Biochemist: Which surface does the binder cover? The target is a DUF1476 domain-containing protein from Rhizobiaceae, possibly just one domain of it, and the binder is an antibody Fv.

The target sequence is MADFRDRKKAMEDQYFQDAERTLKLKSRHDRLLAKWIAGLIGRDDVAGYADEITDARFKGGGDAGVLSKALADLQAAGHSISEQDVAAKMREFTVEAAEQL

The starting Fv is VH: EVQLQQSGADLVKPGASVKLSCTASGFTLTKYNMHWVKQRPEQGLEWIGRIVPERGYIKYDPKFQGKATITTDTSSNTAYLQLSSLTSEDTAVYYCASNTNVDGKPIWYWGQGTSVTVSS VL: DIQMTQSPASLSASVGETVTITCRASGNIPFAFAWYQQKQGKSPQLLVYSRDKLADGVPSRFSGSGSGTQYSLKINSLQPEDFGSYYCQHNLGFPWTFGGGTKLEIK

The two are predicted to dock like this:
């Protein structure tokens, strides 16, 4: 009984730590991406734009929502950038975000 | 027919201001990004600034902040470039250009250019 | 700010020759890199975007290439309509910047 309770608690603690790390990673990724896009599109309110990116994550099914918004915003601001290029930048920022954890 | 038609040549005195116009036909100007580009005689192209009317974004090259003002007027489908406190350095041809992207593929239209001469 | 250094400033060539114009950027900008053509007395026109993609109506004898900070425009088998000025340009941030230009003249 105590041995099973200890293992269950350890699994739950690891799950919570993994979930917290994932949230921190996505938050850092979204801030990095938003700063980069704001600089390209000429948006002065970087913090407000980061909130829009975060909203796209929640409303658009995670990374897919972020990718769709990023692509649309860059194209509307006159950038000839492909979905593949945006996805590549997002992967770069994921690596950068992980290094900062 | 799609075009950007710019206002005619201007001869102006130092210290004055000038307002150049750029009227779109065949497309809605405020759904596109609007750029202004300067070209002095025997010089290259200089980007002045860009407005994104649907998003409210405006950016200028720092060299032109305080010198240039870009505006649009939806009712007349016209963009404007105002240049203030003119000097001989402002003598140039000024181009307007509009752009947008569809699936990453650029669409660009250029006006024919407006010559501005600043003479003492 | 990203600076653009374009070379050569001028170039003389004959119809049928192949020429290369180069541009060095102070940063890595392949998707934000473009080439413009300006014929005498005319407005600039987009020639190449995203480093190596041809704008609509541009003949396949034009090609863009490059990586990192080094970019090139190659014109195979020059035609009479190809003479004029060429400008590299970036839009990876503000200000957008043109290179100094290359005047391509008929020999």
């Amino acid at each position: 009984m105590a041995d099973f309770r200890d293992r269950k608690k350890a699994m739950e603690d690891q799950y919570f730590q993994d979930a917290e790390r994932t949230l921190k990673l996505k938050s850092r990724h979204d801030r990095l991406l938003a700063k980069w896009i704001a600089g390209l599109i000429g948006r002065d309110d970087v913090a407000g734009y980061a909130d829009e990116i975060t909203d796209a994550r929640f409303k658009g099914g995670g990374d897919a929502g972020v990718l769709s918004k990023a692509l649309a915003d860059l194209q509307a601001a006159g950038h000839s950038i492909s979905e593949q290029d945006v996805a590549a930048k997002m992967r770069e920022f994921t690596v950068e975000a992980a290094e900062q954890l | 027919e799609v075009q950007l038609q710019q206002s005619g040549a201007d001869l102006v005195k130092p210290g004055a201001s000038v307002k150049l116009s750029c009227t779109a036909s065949g497309f809605t100007l405020t759904k596109y990004n609007m750029h202004w580009v300067k070209q002095r005689p025997e010089q290259g192209l200089e980007w002045i600034g860009r407005i994104v009317p649907e998003r409210g974004y405006i950016k200028y090259d720092p060299k032109f902040q305080g010198k240039a003002t870009i505006t649009t007027d939806t009712s007349s489908n016209t963009a404007y470039l105002q240049l203030s406190s003119l000097t001989s350095e402002d003598t140039a041809v000024y181009y307007c250009a509009s752009n947008t992207n569809v699936d990453g593929k650029p669409i660009w239209y250029w006006g024919q250019g407006t010559s501005v001469t600043v003479s003492s | 700010d990203i600076q653009m250094t374009q070379s050569p400033a001028s170039l003389s060539a004959s119809v049928g020759e192949t020429v290369t114009i180069t541009c060095r950027a102070s940063g890595n900008i392949p998707f934000a890199f473009a080439w413009y053509q300006q014929k005498q007395g005319k407005s600039p026109q987009l020639l190449v975007y995203s480093r190596d993609k041809l704008a609509d109506g541009v003949p396949s004898r034009f090609s863009g290439s490059g990586s990192g900070t080094q970019y090139s425009l190659k014109i195979n088998s020059l035609q009479p309509e190809d003479f004029g000025s060429y400008y590299c340009q970036h839009n990876l941030g503000f200000p957008w910047t043109f290179g100094g230009g290359t005047k391509l003249e008929i020999k």

Structural biologist: It covers two helix ends and the loops after them, W36 to D44 and A72 to I81. I call the antibody's heavy and light chains HC and LC, each numbered sequentially; residues without a chain label are the target's. All structures and outcomes here are model predictions, and experiments might show something different. Each design is compared with the parent, the best one so far.

Biochemist: Start with LC Y49R. That framework tyrosine rests against S80.

Structural biologist: The design ranks far lower, and the model cannot place it with confidence. A flexible, charged arginine is probably a poor substitute for a flat ring against this loop.

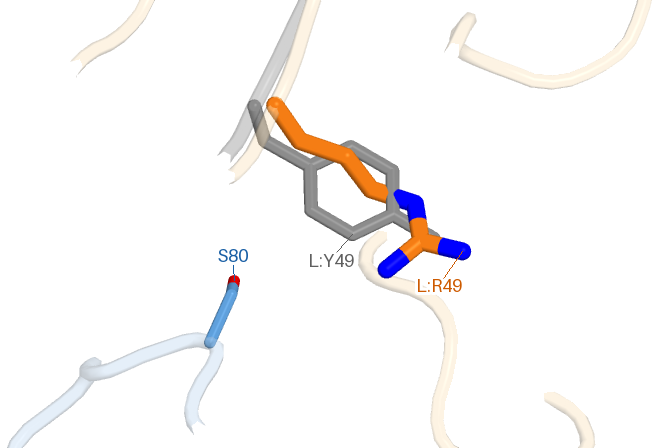
LC Y49R is overlaid on the parent's pose near S80, with the old side chain gray, the new one orange and the target blue. Dashes in these pictures mark polar contacts in a single prediction; the discussion ignores those that don't recur across predictions.

Biochemist: What about HC R50M/Y57S? In CDR-H2, the arginine hydrogen-bonds to the backbones of I41 and A77, and the tyrosine lies across I41, G42 and R43.

Structural biologist: This is expected to be a much weaker binder, with no reliable pose. Methionine's side chain cannot donate those bonds and serine covers little surface, so either could be responsible.

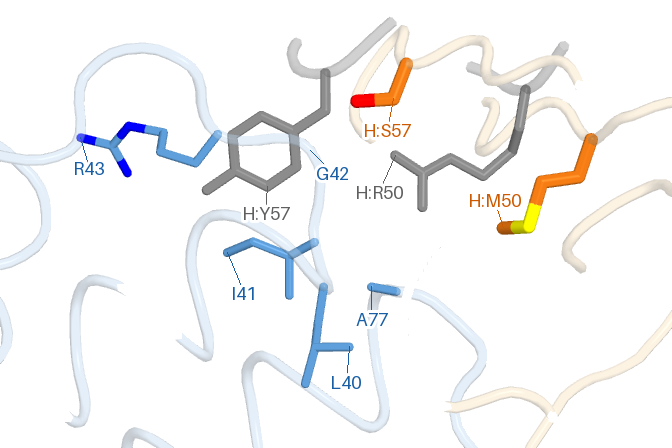
HC R50M/Y57S is shown with L40, I41, G42, R43 and A77.

Biochemist: HC D103P changes a CDR-H3 aspartate that only grazes Q75.

Structural biologist: The modelled interaction gets far weaker, and the placement becomes uncertain. So light a contact hardly explains that. Proline removes a backbone NH and restricts the chain, which may distort the loop.

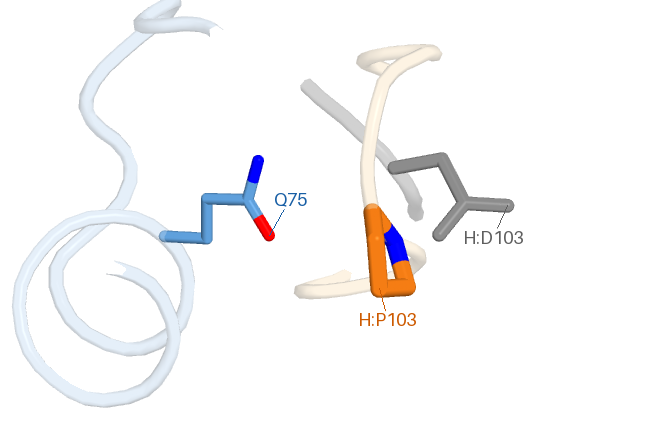
HC D103P is shown beside Q75.

Biochemist: And LC F94L? That CDR-L3 ring sits against L40, I41 and G42.

Structural biologist: It ranks lower. Leucine only brushes those residues and G39. HC V52 gains contact with A77, HC P106 with S80 and LC W96 with H79, while LC N91 leaves H79. The broad ring seems to cover this helix end better than a branched side chain.

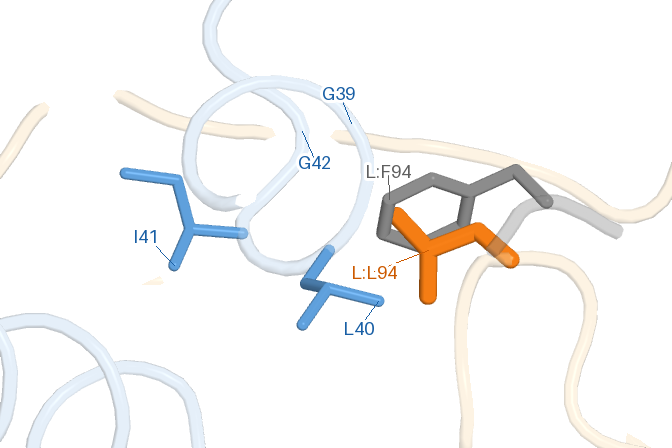
LC F94L is shown with G39, L40, I41 and G42.

Biochemist: Take HC N101D with LC N91T. The HC asparagine packs against Q75 and hydrogen-bonds to S80, and the LC one contacts H79.

Structural biologist: The pair is far inferior by the score and yields no trustworthy pose. A new charge at the interface could be costly, as could threonine's branching beside H79, but this design cannot separate them.

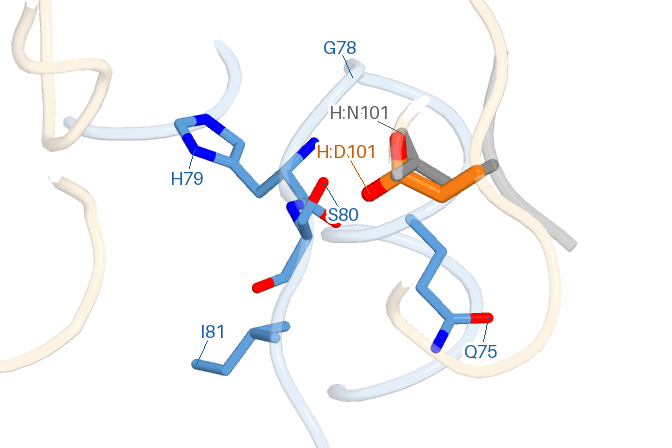
HC N101D is overlaid on the parent's pose with Q75 and G78 to I81.

Biochemist: How about HC N101Q with LC F31I? That is the same asparagine, plus a CDR-L1 ring lying against W36 and I81.

Structural biologist: Together they are expected to reduce affinity sharply, and no dependable pose emerges. Glutamine may be too long for the site, or isoleucine may miss the aromatic contact with W36.

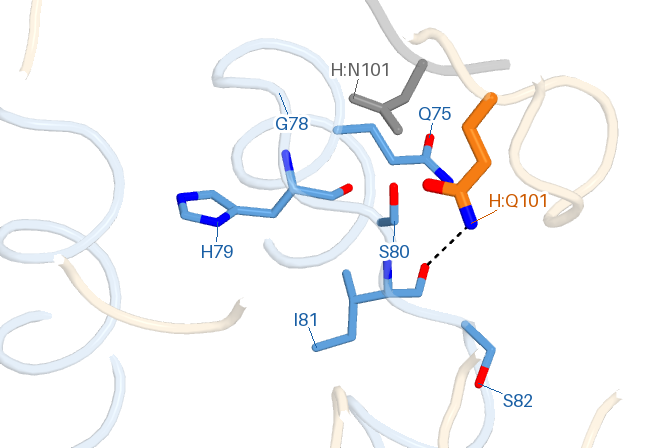
HC N101Q is shown with Q75 and G78 to S82.

Biochemist: Next is HC Y57K with LC G93F. The tyrosine covers I41 to R43, and the CDR-L3 glycine just skims G39 and L40.

Structural biologist: This design ranks far lower, with its position unresolved. Lysine would bring positive charge near R43, and phenylalanine may crowd a spot that held no side chain. Either is plausible.

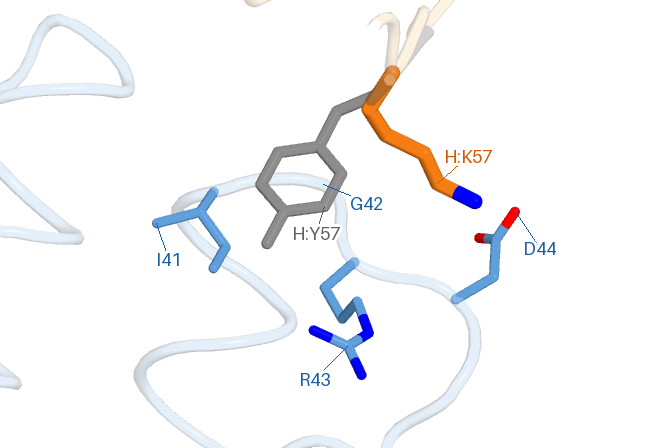
HC Y57K is overlaid on the parent's pose with I41 to D44.

Biochemist: What does HC P106G do? The proline, in CDR-H3, has only a faint contact with S80.

Structural biologist: The modelled interaction gets weaker. Glycine keeps that faint contact, but HC N101 loses its hydrogen bond to S80. I infer that proline helps hold the loop in shape.

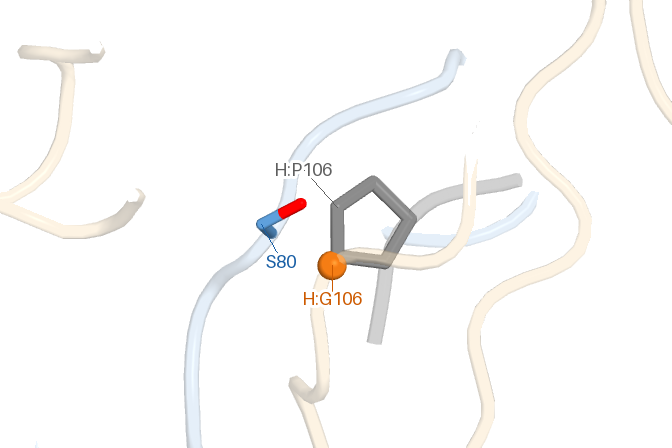
HC P106G is shown beside S80.

Biochemist: And HC V52L, where the CDR-H2 valine just reaches A76?

Structural biologist: It is expected to be a stronger binder and becomes the parent. Leucine lightly touches both A76 and A77, and HC N101 adds a backbone-to-backbone hydrogen bond with Q75 and packing against H79. HC R50 loses its bond to A77, and LC F94 its packing against L40. The longer hydrophobic side chain may seat the antibody better, though its own contacts explain little.

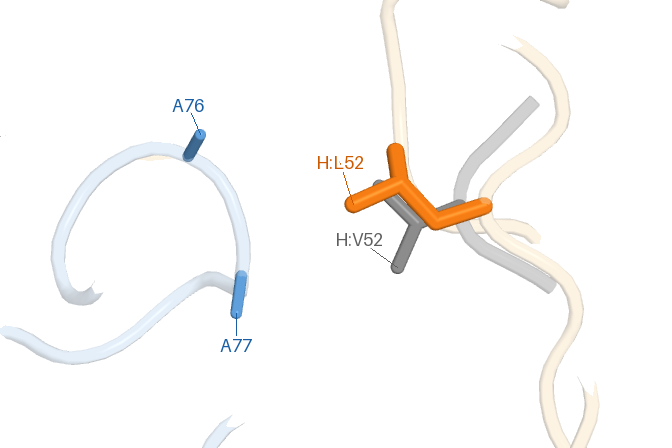
HC V52L is shown with A76 and A77.

Biochemist: On that parent, what about HC P106Q? The proline still only grazes S80.

Structural biologist: It is inferior by the score. Glutamine hydrogen-bonds to S80 and the G78 backbone, yet HC N101 loses its backbone bond with Q75. Extra bonds apparently do not make up for a disturbed loop.

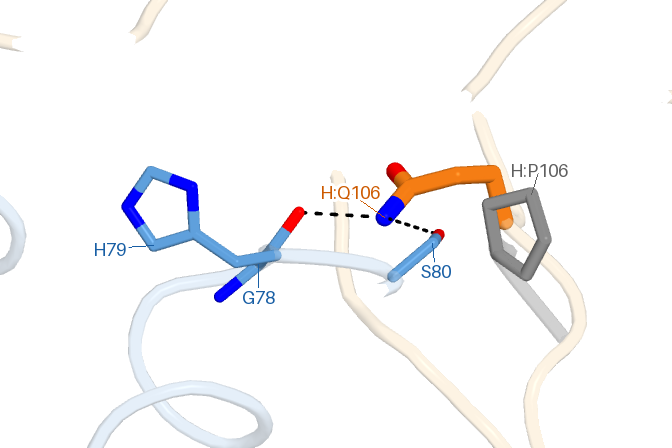
HC P106Q is shown with G78, H79 and S80.

Biochemist: Consider LC N91S/F94L. The asparagine contacts H79, and the ring now rests on I41 and G42.

Structural biologist: That is expected to be a far weaker binder. Serine makes a backbone hydrogen bond with H79 and LC W96 reaches G78, but leucine only brushes G39 to G42. HC N101 loses its bonds to Q75 and S80 and its packing against H79. LC F94L alone was unfavorable on the earlier parent, so it probably contributes; serine's share is unclear.

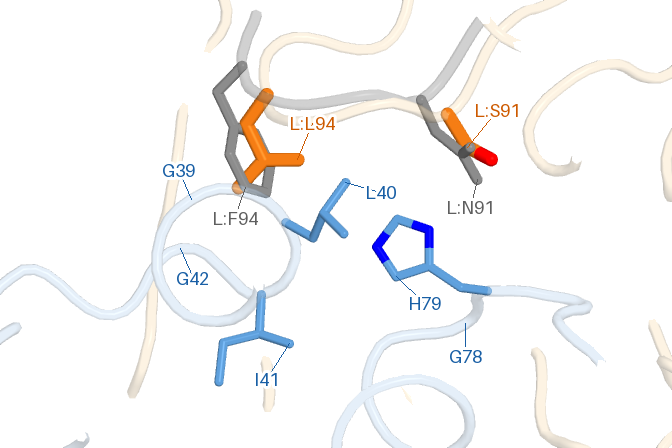
LC N91S/F94L is shown with G39 to G42, G78 and H79.

Biochemist: What happens when the proline skimming S80 becomes leucine, HC P106L?

Structural biologist: The design ranks much lower, and the pose shifts. Leucine packs against Q75 and S80, and HC L52 against I41 and A77. However, the salt bridges from HC R55 to D73 and HC K59 to D44 break, HC Y57 leaves I41, and HC R55 approaches the like-charged R43. Small, polar and hydrophobic replacements all fall short, suggesting that proline's backbone constraint matters.

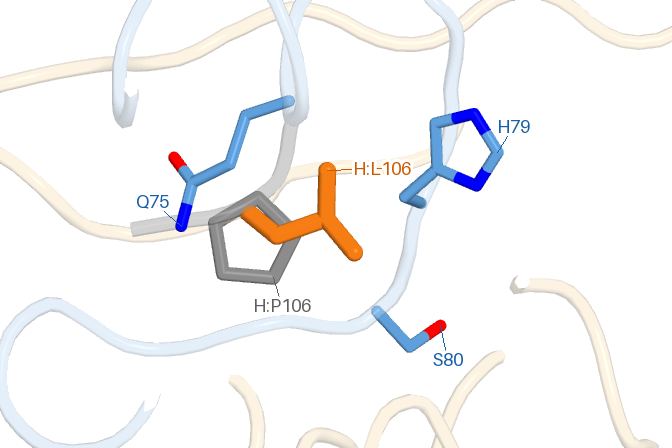
HC P106L is shown with Q75, H79 and S80, with the parent overlaid on the new pose.

Biochemist: And HC N101D alone? In this parent the asparagine packs against Q75 and H79, with hydrogen bonds to S80 and the Q75 backbone.

Structural biologist: It is expected to reduce affinity greatly, leaving no credible pose. Aspartate is nearly the same shape, so the likely problem is negative charge near backbone carbonyls. That could also account for the earlier pairing with LC N91T.

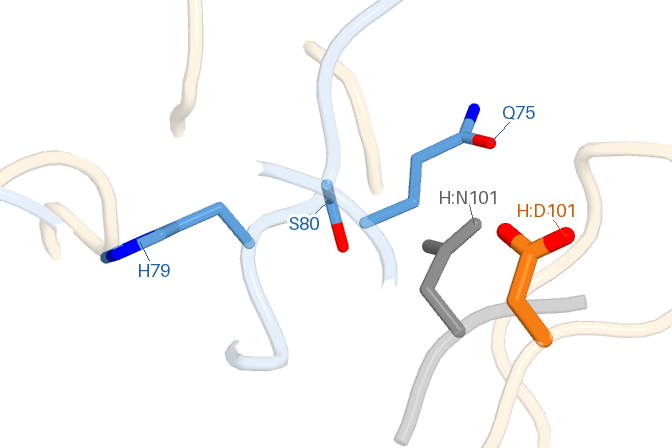
HC N101D is shown with Q75, H79 and S80.

Biochemist: What about HC N101V with LC A32F? The asparagine has those same contacts, and the CDR-L1 alanine has no steady contact with the target.

Structural biologist: The design is superior by the score, and both replacements carry forward. Valine keeps the Q75 backbone bond and packs against Q75, G78, H79 and S80, while phenylalanine meets W36, L40 and H79. HC D103 and HC G104 gain backbone hydrogen bonds to Q75. LC F31 trades W36 for D85, LC L92 leaves L40, and LC S50 loses its bond to the S80 backbone. Better hydrophobic packing probably outweighs the lost polar bonds, though neither replacement can take the credit alone.

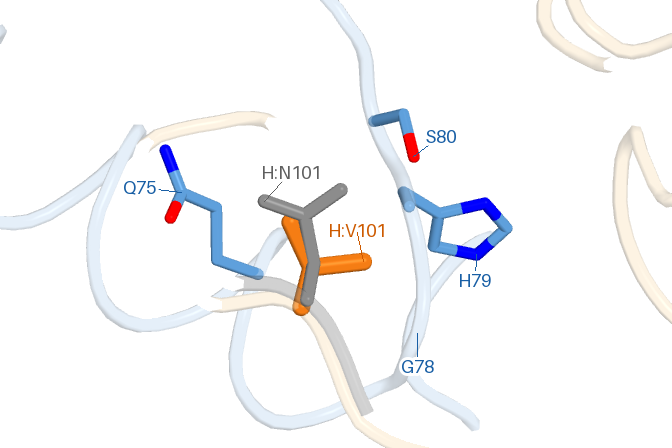
HC N101V is shown with Q75, G78, H79 and S80.

Biochemist: Then HC G104T, at the CDR-H3 glycine whose backbone now bonds to Q75?

Structural biologist: The modelled interaction gets much weaker, with no convincing placement. Threonine may crowd the turn or resist a backbone shape that glycine adopts easily.

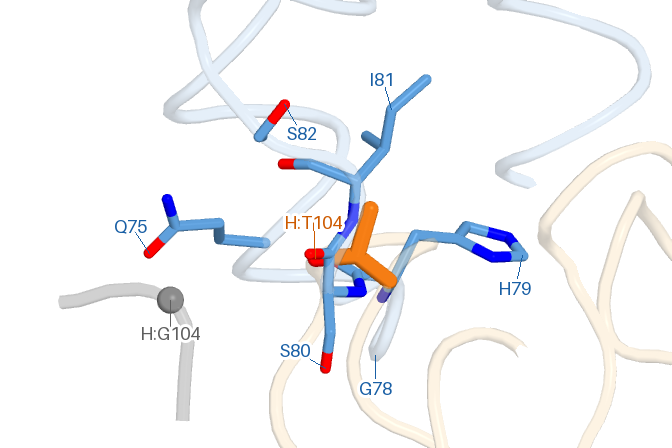
HC G104T is overlaid on the parent's pose with Q75 and G78 to S82.

Biochemist: Which design is best overall?

Structural biologist: The one with HC V52L/N101V and LC A32F. It ranks higher than the start, and its interface is confidently predicted.

Its sequence is VH: EVQLQQSGADLVKPGASVKLSCTASGFTLTKYNMHWVKQRPEQGLEWIGRILPERGYIKYDPKFQGKATITTDTSSNTAYLQLSSLTSEDTAVYYCASNTVVDGKPIWYWGQGTSVTVSS VL: DIQMTQSPASLSASVGETVTITCRASGNIPFFFAWYQQKQGKSPQLLVYSRDKLADGVPSRFSGSGSGTQYSLKINSLQPEDFGSYYCQHNLGFPWTFGGGTKLEIK

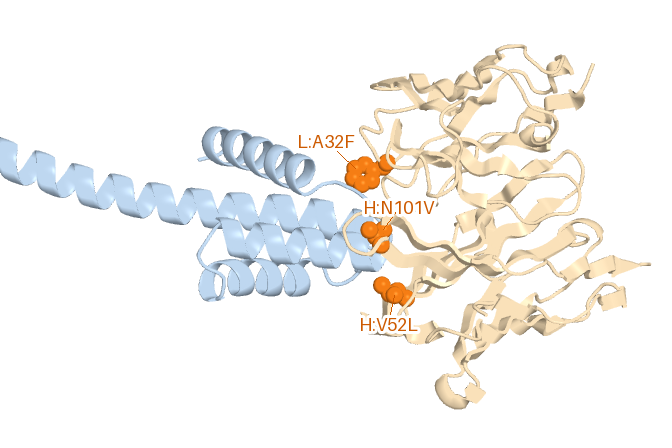
The final complex has the target in pale blue, the binder in pale orange and the changed side chains as orange spheres.

Biochemist: So what does this target want from a binder?

Structural biologist: The predictions favor aromatic cover, with HC Y57 and LC F94 over I41 and G42, and LC Y49 against S80. They favor leucine at HC 52 beside A76 and A77 and, as a pair, compact, neutral valine at HC 101 along Q75 to S80 with phenylalanine at LC 32 against W36, L40 and H79.

The best model also keeps HC R55 paired with D73 and HC K59 with D44, HC N33 and HC R50 bonded to the backbones of A76 and I41, and LC N91 against H79, though none of these is varied alone.

In CDR-H3, the predictions favor keeping HC D103, G104 and P106, probably for the loop's shape. They argue against negative charge at HC 101, arginine at LC 49, a smaller side chain at LC 94, and giving up the proline at HC 106 for extra contacts.